A tryptophan on one of the target's helices is the landmark of this binding site, with a charged helix, several loops and a short strand near the C-terminus around it. The target is a DUF4157 domain-containing protein from Tropicibacter naphthalenivorans, and the binder is a 65-residue minibinder. All structures and effects here come from a structural model: they are plausible predictions, untested by experiment.

Target sequence: MRFLINKPIILFAFLAACSQTPPELSAQDLALVASPPPEVLARIDAQAPAFLAAMNAAEAVALGQGRPLTAAETAQARAVGVQRPEMVRVWVTSKFPGDTPGFSFRQVGGLTTGYAIHVRPKLADAPWLLVHELRHVAQIEEMGREPFVRRYLTEQILLKGQLIPLERDAIARSEAVLGESSPDYAF

Starting binder: MKKSSAVIVLIYPEKGADDKYVFEKLEKVRKAHREGRPIFVESNVADMTPEQRKEYDKVMDEIWA

A model of the two together, with the target as the first chain:
């Protein structure tokens, strides 16, 4: 969309802005995430190994159990920045990893563990979930596995009570791909 | 997709947060589940009391059952 229509933009922006936008993150909070204090780094050092081990174990199983992406899903994966969509496997399963210190895998409807994506059976027909998880695949490709985990934990520790940047990115990029097929989000 | 509303529930009890905060958040999760809406939950379970964690786990098991 471009910048040319005044009257329709006013009506659309009013409806979209009033009900569904999470609060913006402060510049101070974003700076802390970029350069965490030593006590936060110590917490991440304590938590990251178990998180990484759970991710690695879950990925190993799911790569053997999951299906490849369809052609349409492959196009969506590329649109959210996945470089190697042929590596992705989607496993519809109720068998999610057990909890780790600081994170409950019980809470998620989908889980990306590298190139493997776990999807709860209730969400097997929810393309918006899959495209969201595909953006996490792209984030892991871009950052590397351990840096991604450390950043995810950093954001949760420092920005608790707020939607974290990695999830905001996954929502925004998947909405851009899905257009009107993306759900509206409420908090 | 045709569903137009998903619910994001952020459950981050502060140290000393009372049960009211956690249970109100969990009721939002239950409500979204009853309505058939997609649900995203983000939480820091390490800061929950054992009683809060027990109810949290029960609700998570219910929504993904």
């Amino acid at each position: 969309m471009r910048f040319l229509i005044n009257k329709p933009i006013i009506l659309f922006a009013f409806l979209a802005a009033c009900s569904q936008t999470p609060p913006e993150l402060s510049a101070q909070d974003l700076a802390l995430v970029a350069s965490p204090p030593p006590e936060v780094l110590a917490r991440i050092d304590a938590q990251a190994p178990a998180f990484l081990a759970a991710m690695n174990a879950a990925e190993a199983v799911a790569l053997g159990q999951g299906r490849p992406l369809t052609a349409a899903e492959t196009a969506q994966a590329r649109a959210v920045g996945v470089q190697r969509p042929e590596m992705v496997r989607v496993w519809v399963t109720s068998k999610f990893p057990g909890d780790t210190p600081g994170f409950s895998f019980r809470q998620v409807g989908g889980l990306t563990t590298g190139y493997a994506i776990h999807v709860r059976p209730k969400l097997a027909d929810a393309p918006w979930l899959l495209v969201h998880e595909l953006r996490h695949v792209a984030q892991i490709e871009e950052m590397g596995r351990e840096p991604f985990v450390r950043r995810y934990l950093t954001e949760q520790i420092l920005l608790k009570g707020q939607l974290i940047p990695l999830e905001r990115d996954a929502i925004a990029r998947s909405e851009a791909v899905l257009g009107e097929s993306s759900p509206d989000y409420a908090f | 997709m045709k569903k137009s509303s998903a619910v994001i529930v952020l459950i981050y009890p502060e140290k000393g947060a009372d049960d009211k905060y956690v249970f109100e958040k969990l009721e939002k999760v239950r409500k979204a589940h009853r309505e058939g809406r997609p649900i995203f939950v983000e939480s820091n379970v390490a800061d929950m009391t054992p009683e809060q964690r027990k109810e949290y786990d029960k609700v998570m098991d219910e929504i993904w059952a």

That tryptophan is the target's W128. The binder's first strand runs along target residues 184 to 187, its second passes W128 and Q107, and its second helix covers R106. Each candidate is built from the incumbent, the best design so far, and compared with it. Substitutions always refer to the binder.

What does A6P do in the loop before the first strand? Predicted binding is weaker, and the substitution is dropped. The alanine rests against the target's P183 and Y185 and makes backbone hydrogen bonds with D184 and A186. Proline keeps P183 and D184 and reaches W128, but loses Y185 and A186. It has no amide hydrogen and restricts the backbone, which may suit this particular strand pairing poorly.

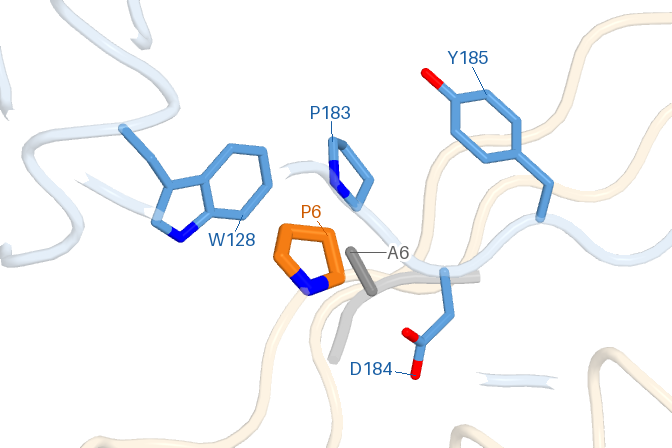
A6P near the target's W128, P183, D184 and Y185, with the old side chain gray, the new one orange and target residues blue. In every panel, a dashed line is a polar contact in that particular model; only those that persist from model to model count as bonds in the text.

How do S4T, Y12I, E42I and A65D fare together? This candidate is expected to be a weaker binder, so the incumbent stays. T4 keeps the backbone bond to the target's D184, and I12 still lies against K160 and G161. On the second strand, I42 replaces an acid that sat close to the target's E167, which should ease repulsion. At the C-terminus, however, D65 loses the backbone bond to K122. The cost cannot be assigned to any one substitution.

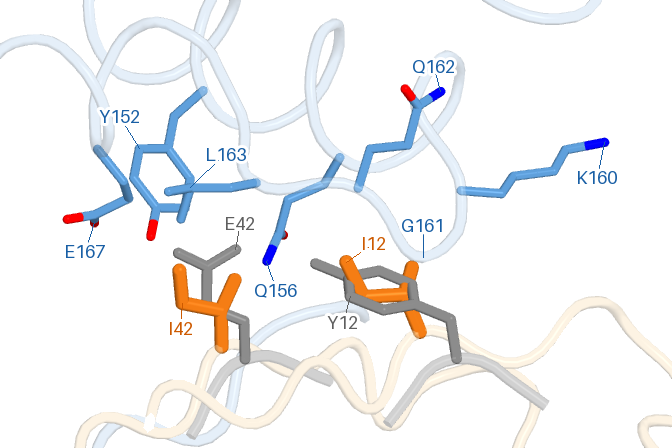
E42I and Y12I with target residues including K160, G161 and E167.

What happens with Y12W alone, in the loop after the first strand? Predicted binding is weaker, and tyrosine is retained. Both rings lie against the target's K160 and G161, so the contacts do not explain the difference. The larger indole may simply fit this loop less comfortably.

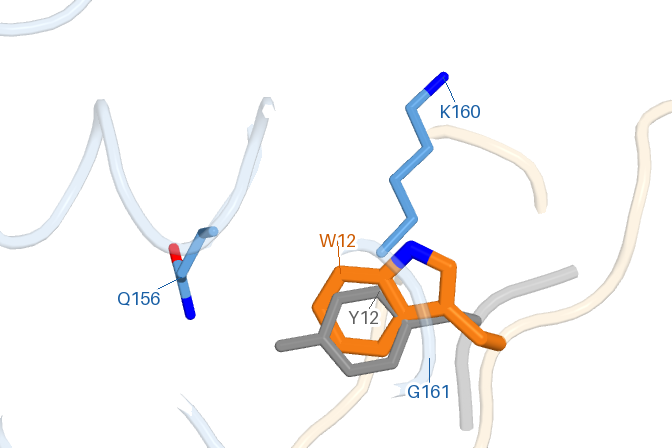
Y12W beside the target's Q156, K160 and G161.

What about K28R and R53N, one in each helix? The pair gives weaker predicted binding and is set aside. R28 keeps the lysine's hydrogen bond to the backbone of the target's F187 and adds side-chain contact with that residue. The short, neutral N53 escapes the like charge of the target's R106 but gives up the salt bridge to D99. That lost bridge is a plausible cause, though it is not tested alone.

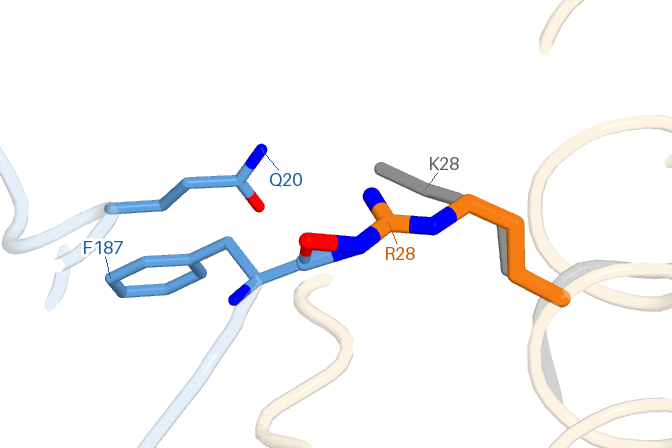
K28R near the target's Q20 and F187.

How does Y12Q compare? It is expected to make a weaker binder, and position 12 stays as it is. Glutamine still touches the target's K160, but trades the ring's contact with G161 for a hydrogen bond to its backbone. Glycine leaves the main chain exposed, and a flat ring may cover that surface better than a flexible polar chain.

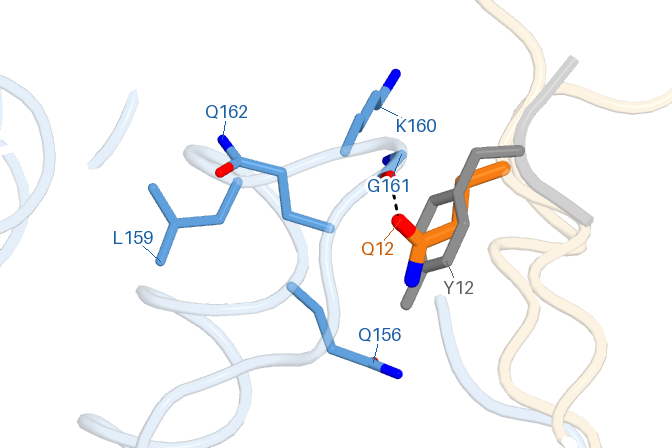
Y12Q against the target loop containing L159, K160, G161 and Q162.

What follows from F40A and S43A in the second strand? Predicted binding is much weaker, and neither is kept. F40 had lain against the target's W128 and Y185, while S43 hydrogen-bonded to Q107. Neither alanine maintains a contact, and the binder's I8 also loses the target's L163. Removing both side chains with nothing to replace their interactions probably explains the drop, but their shares are unknown.

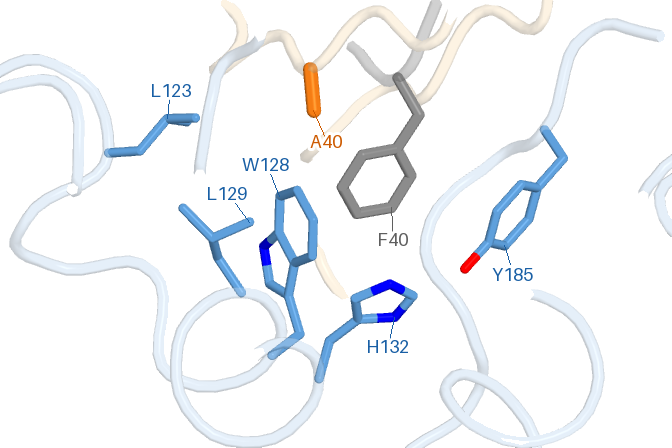
F40A with the target's L123, W128, L129, H132 and Y185.

What do A6G and A65I do near opposite ends of the chain? The candidate is expected to be a weaker binder and is discarded. Glycine keeps the backbone bond to the target's D184 but loses P183, Y185 and A186. I65 only grazes K122, where alanine had a backbone bond. The binder also settles differently, perhaps because both ends are held more loosely.

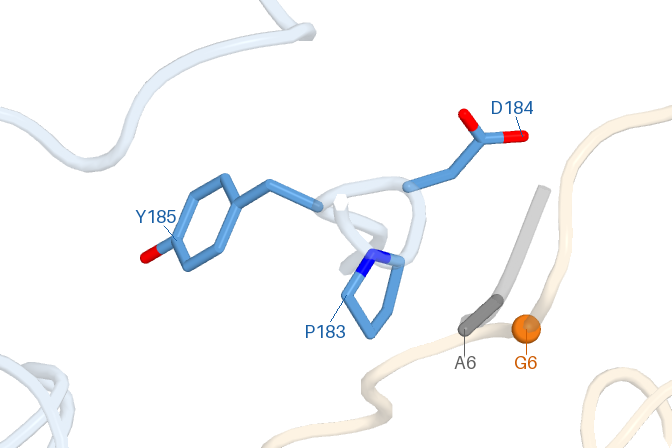
A6G beside the target's P183, D184 and Y185.

How does the site respond to V41Y and V45L? Predicted binding is weaker, so both valines remain. On the second strand, Y41 still contacts the target's Q107, but now hydrogen-bonds to its backbone, whereas the valine bonded through its own backbone. In the following loop, L45 meets S104 as valine did. The binder moves on the target, suggesting that the added bulk displaces it without finding new partners.

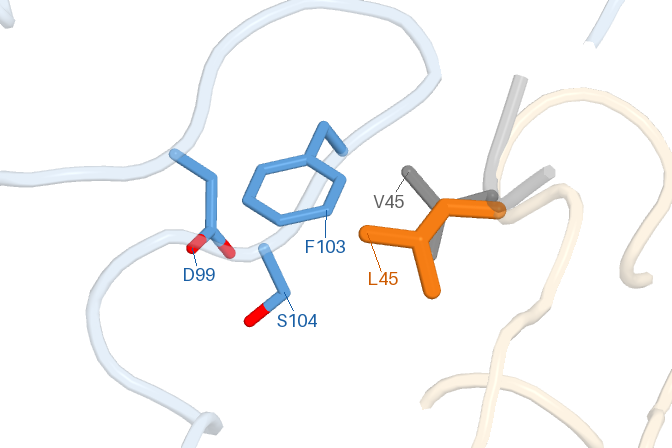
V45L near the target's D99, F103 and S104.

What is the effect of M1K with S43I? The result is weaker predicted binding, and the incumbent stands. Position 1 has no lasting contact either way. Isoleucine lacks serine's hydroxyl, so position 43 now bonds to the target's Q107 through its backbone, and the binder's Y56 switches its hydrogen bond from Q107 to S104. Disturbing this polar network is the likelier cause.

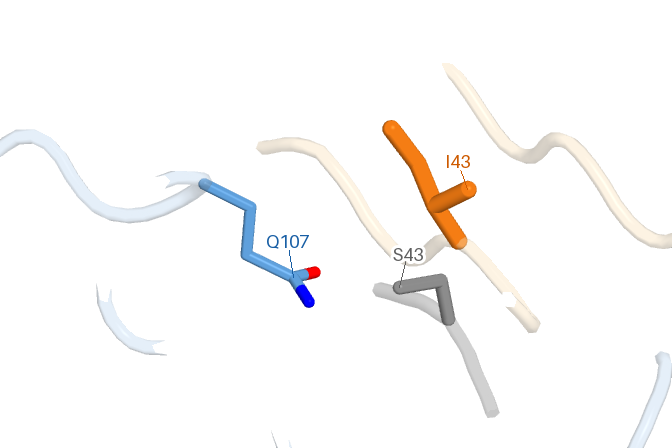
S43I beside the target's Q107.

What comes of V7I and Y12F? This candidate is expected to be a stronger binder and becomes the incumbent. On the first strand, valine only brushed the target's A186, and isoleucine brushes F187 as well. F12 covers K160 and G161 as tyrosine did, so the hydroxyl appears dispensable. These small changes in contact do not reveal which substitution helps.

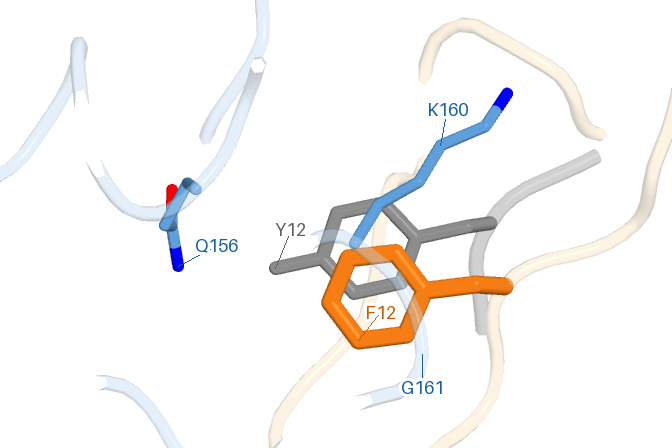
Y12F with the target's Q156, K160 and G161.

What does F40D do on its own in the second strand? Predicted binding is stronger, and the aspartate is carried forward. The phenylalanine lay against the target's W128 and Y185. Aspartate stays by W128, reaches L123 and hydrogen-bonds to the backbone of G109, a bond that neither phenylalanine nor alanine can make with its side chain.

The binder also repositions. Its N-terminal residues meet the target's E180, S181 and S182, while A6 lets go of Y185 and A186. The gain may come from the new polar anchor, the new placement or both.

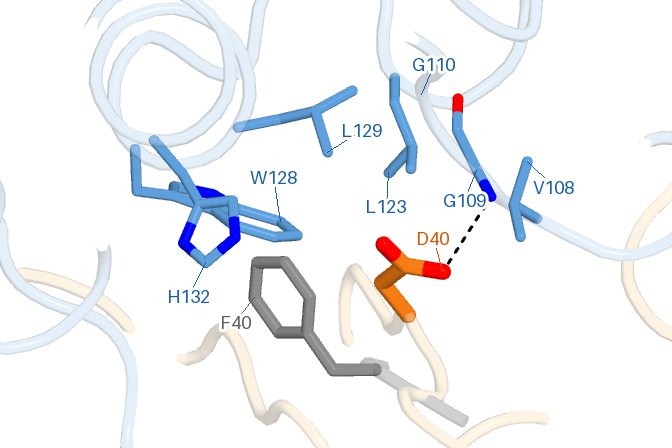
F40D among target residues including G109, L123 and W128.

How do A6P, F12Y, I39V and E42K work as a set? They give stronger predicted binding, and all four enter the incumbent. On the second strand, E42 sat near the target's E167, acid against acid. K42 instead lies along H132 and forms a salt bridge with E133. This charge reversal is the most persuasive explanation, although it is not isolated.

Y12 keeps the contacts with the target's G161, Q162 and L163 that F12 has in the new placement, and position 39 remains marginal. P6 preserves alanine's contacts with W128, P183 and D184. The bond to A186 that proline cost earlier is already gone, which may be why it is tolerated now.

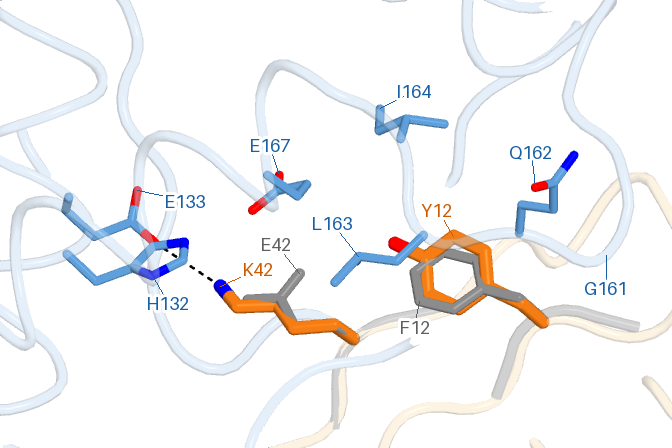
F12Y and E42K with target residues including H132, E133, G161, L163 and E167.

What happens when Y12M, E14T, R37K and D47P all go into the binder's loops? The candidate is expected to be a much weaker binder and is rejected. The model cannot place it reliably, so its contacts are unknown. In the incumbent, Y12 and E14 touch the target's G161, R37 forms a salt bridge with D184, and D47 forms one with K160. Altering all these together may leave too little to position the binder.

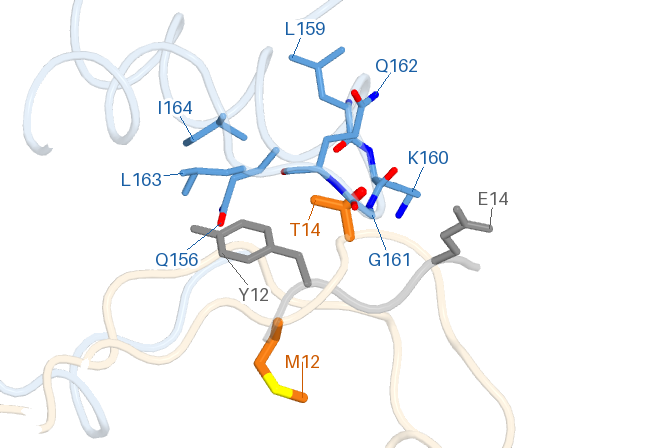
Y12M and E14T laid onto the incumbent's pose, near the target's K160, G161, Q162 and L163.

What about P6R, E14L, R37Q and R53L? Predicted binding is far weaker, and none is adopted. R6 keeps proline's contacts and adds a salt bridge to the target's E175, while L14 has only a faint contact near G161. Q37 loses the bridge to D184, L53 loses its links to D99 and S104, and the binder's D40 lets go of G109. The new ion pair apparently cannot make up for these losses.

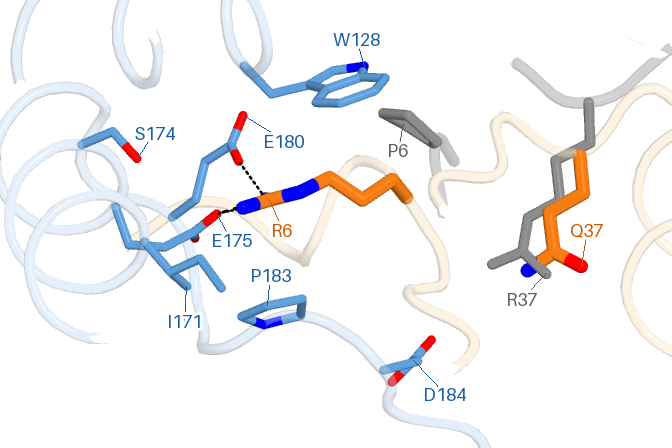
P6R and R37Q with target residues including W128, E175, P183 and D184.

How do E14P and K15P fare in the loop after the first strand? Predicted binding is essentially unchanged, so the incumbent is kept. E14 had rested against the target's G161, and K15 had no regular partner. The prolines merely skim G161 and K160. This stretch seems peripheral enough to tolerate stiffening without benefiting from it.

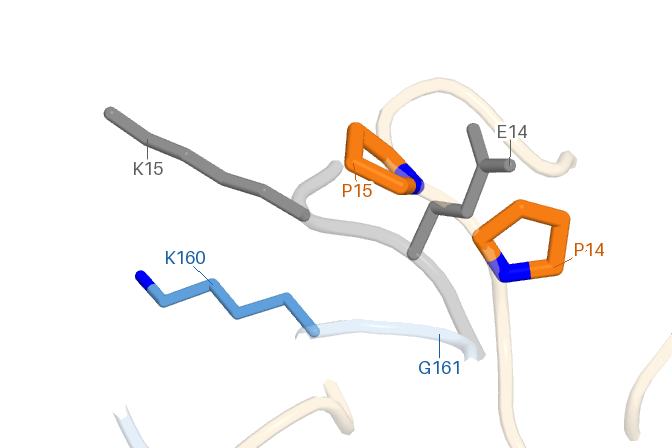
E14P and K15P beside the target's K160 and G161.

What does R37H do alone, just before the second strand? It is expected to make a far weaker binder, and arginine stays. Histidine, shorter and mostly uncharged, loses the salt bridge to the target's D184. The binder's I7 and V9 also lose contact with D184 and A186, suggesting that arginine helps hold the neighbouring strand in place. Both earlier candidates that replaced R37 also fell sharply, although they carried other substitutions.

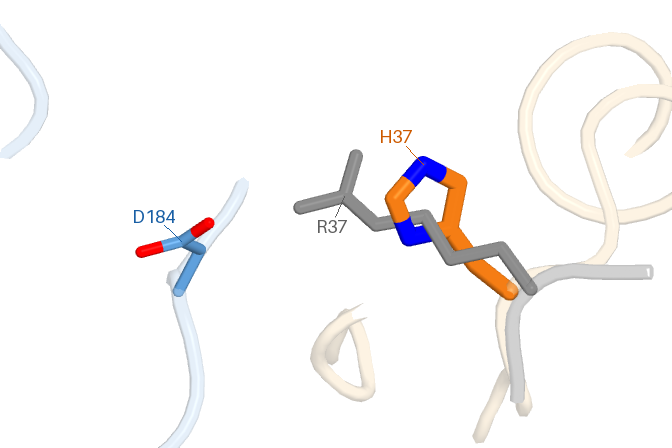
R37H near the target's D184.

What results from A46E and Y56F? Predicted binding stays about level, and neither is carried forward. In the loop after the second strand, E46 reaches the target's G102, where alanine had no partner. On the second helix, F56 rests against Q107 as tyrosine does, while the binder's D57 loses its hydrogen bond to Q107. These changes may be minor, or they may cancel.

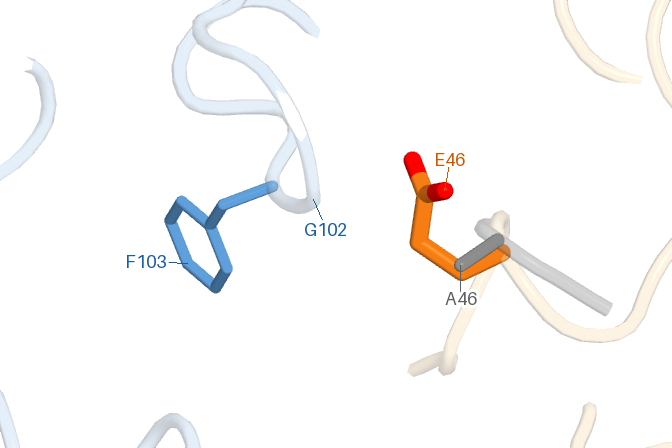
A46E beside the target's G102 and F103.

The best design overall is the incumbent, which differs from the start by A6P, V7I, I39V, F40D and E42K, with tyrosine restored at position 12. It is expected to be a much stronger binder than the starting design, and its interface is modelled with confidence.

Final binder: MKKSSPIIVLIYPEKGADDKYVFEKLEKVRKAHREGRPVDVKSNVADMTPEQRKEYDKVMDEIWA

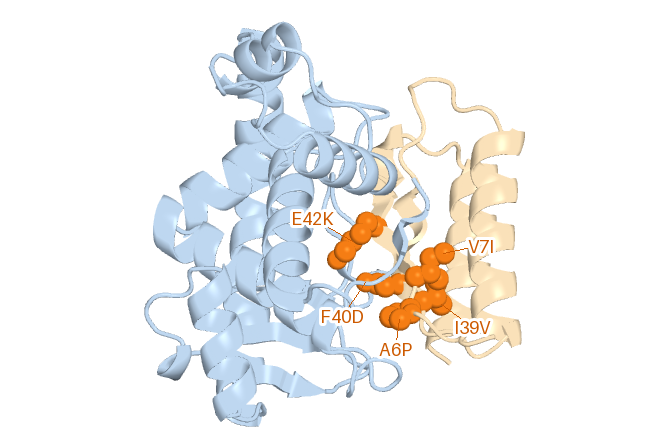
The final complex, with the target pale blue, the binder pale orange and side chains that differ from the start as orange spheres.

The predictions favor a binder whose first strand pairs with the target's D184 and A186, with hydrophobic I8 and L10 covering W128, L163, Y185 and F187. The best-supported side chains are arginine at 37, bridging to the target's D184, and aspartate at 40, bonding to the backbone of G109. Lysine at 42 suits the acidic patch around E133, and tyrosine or phenylalanine at 12 suits the loop around G161.

The modelled interface also rests on the binder's D47 pairing with the target's K160, R53 with D99, and D57 and D61 with R106, while W64 nestles among V108, G109, R120 and L123. The predictions argue against histidine at 37, tryptophan or glutamine at 12, and trimming positions 40 and 43 to alanine together. Less firmly, they discourage extra bulk at 41 and 45 and the loss of arginine at 53.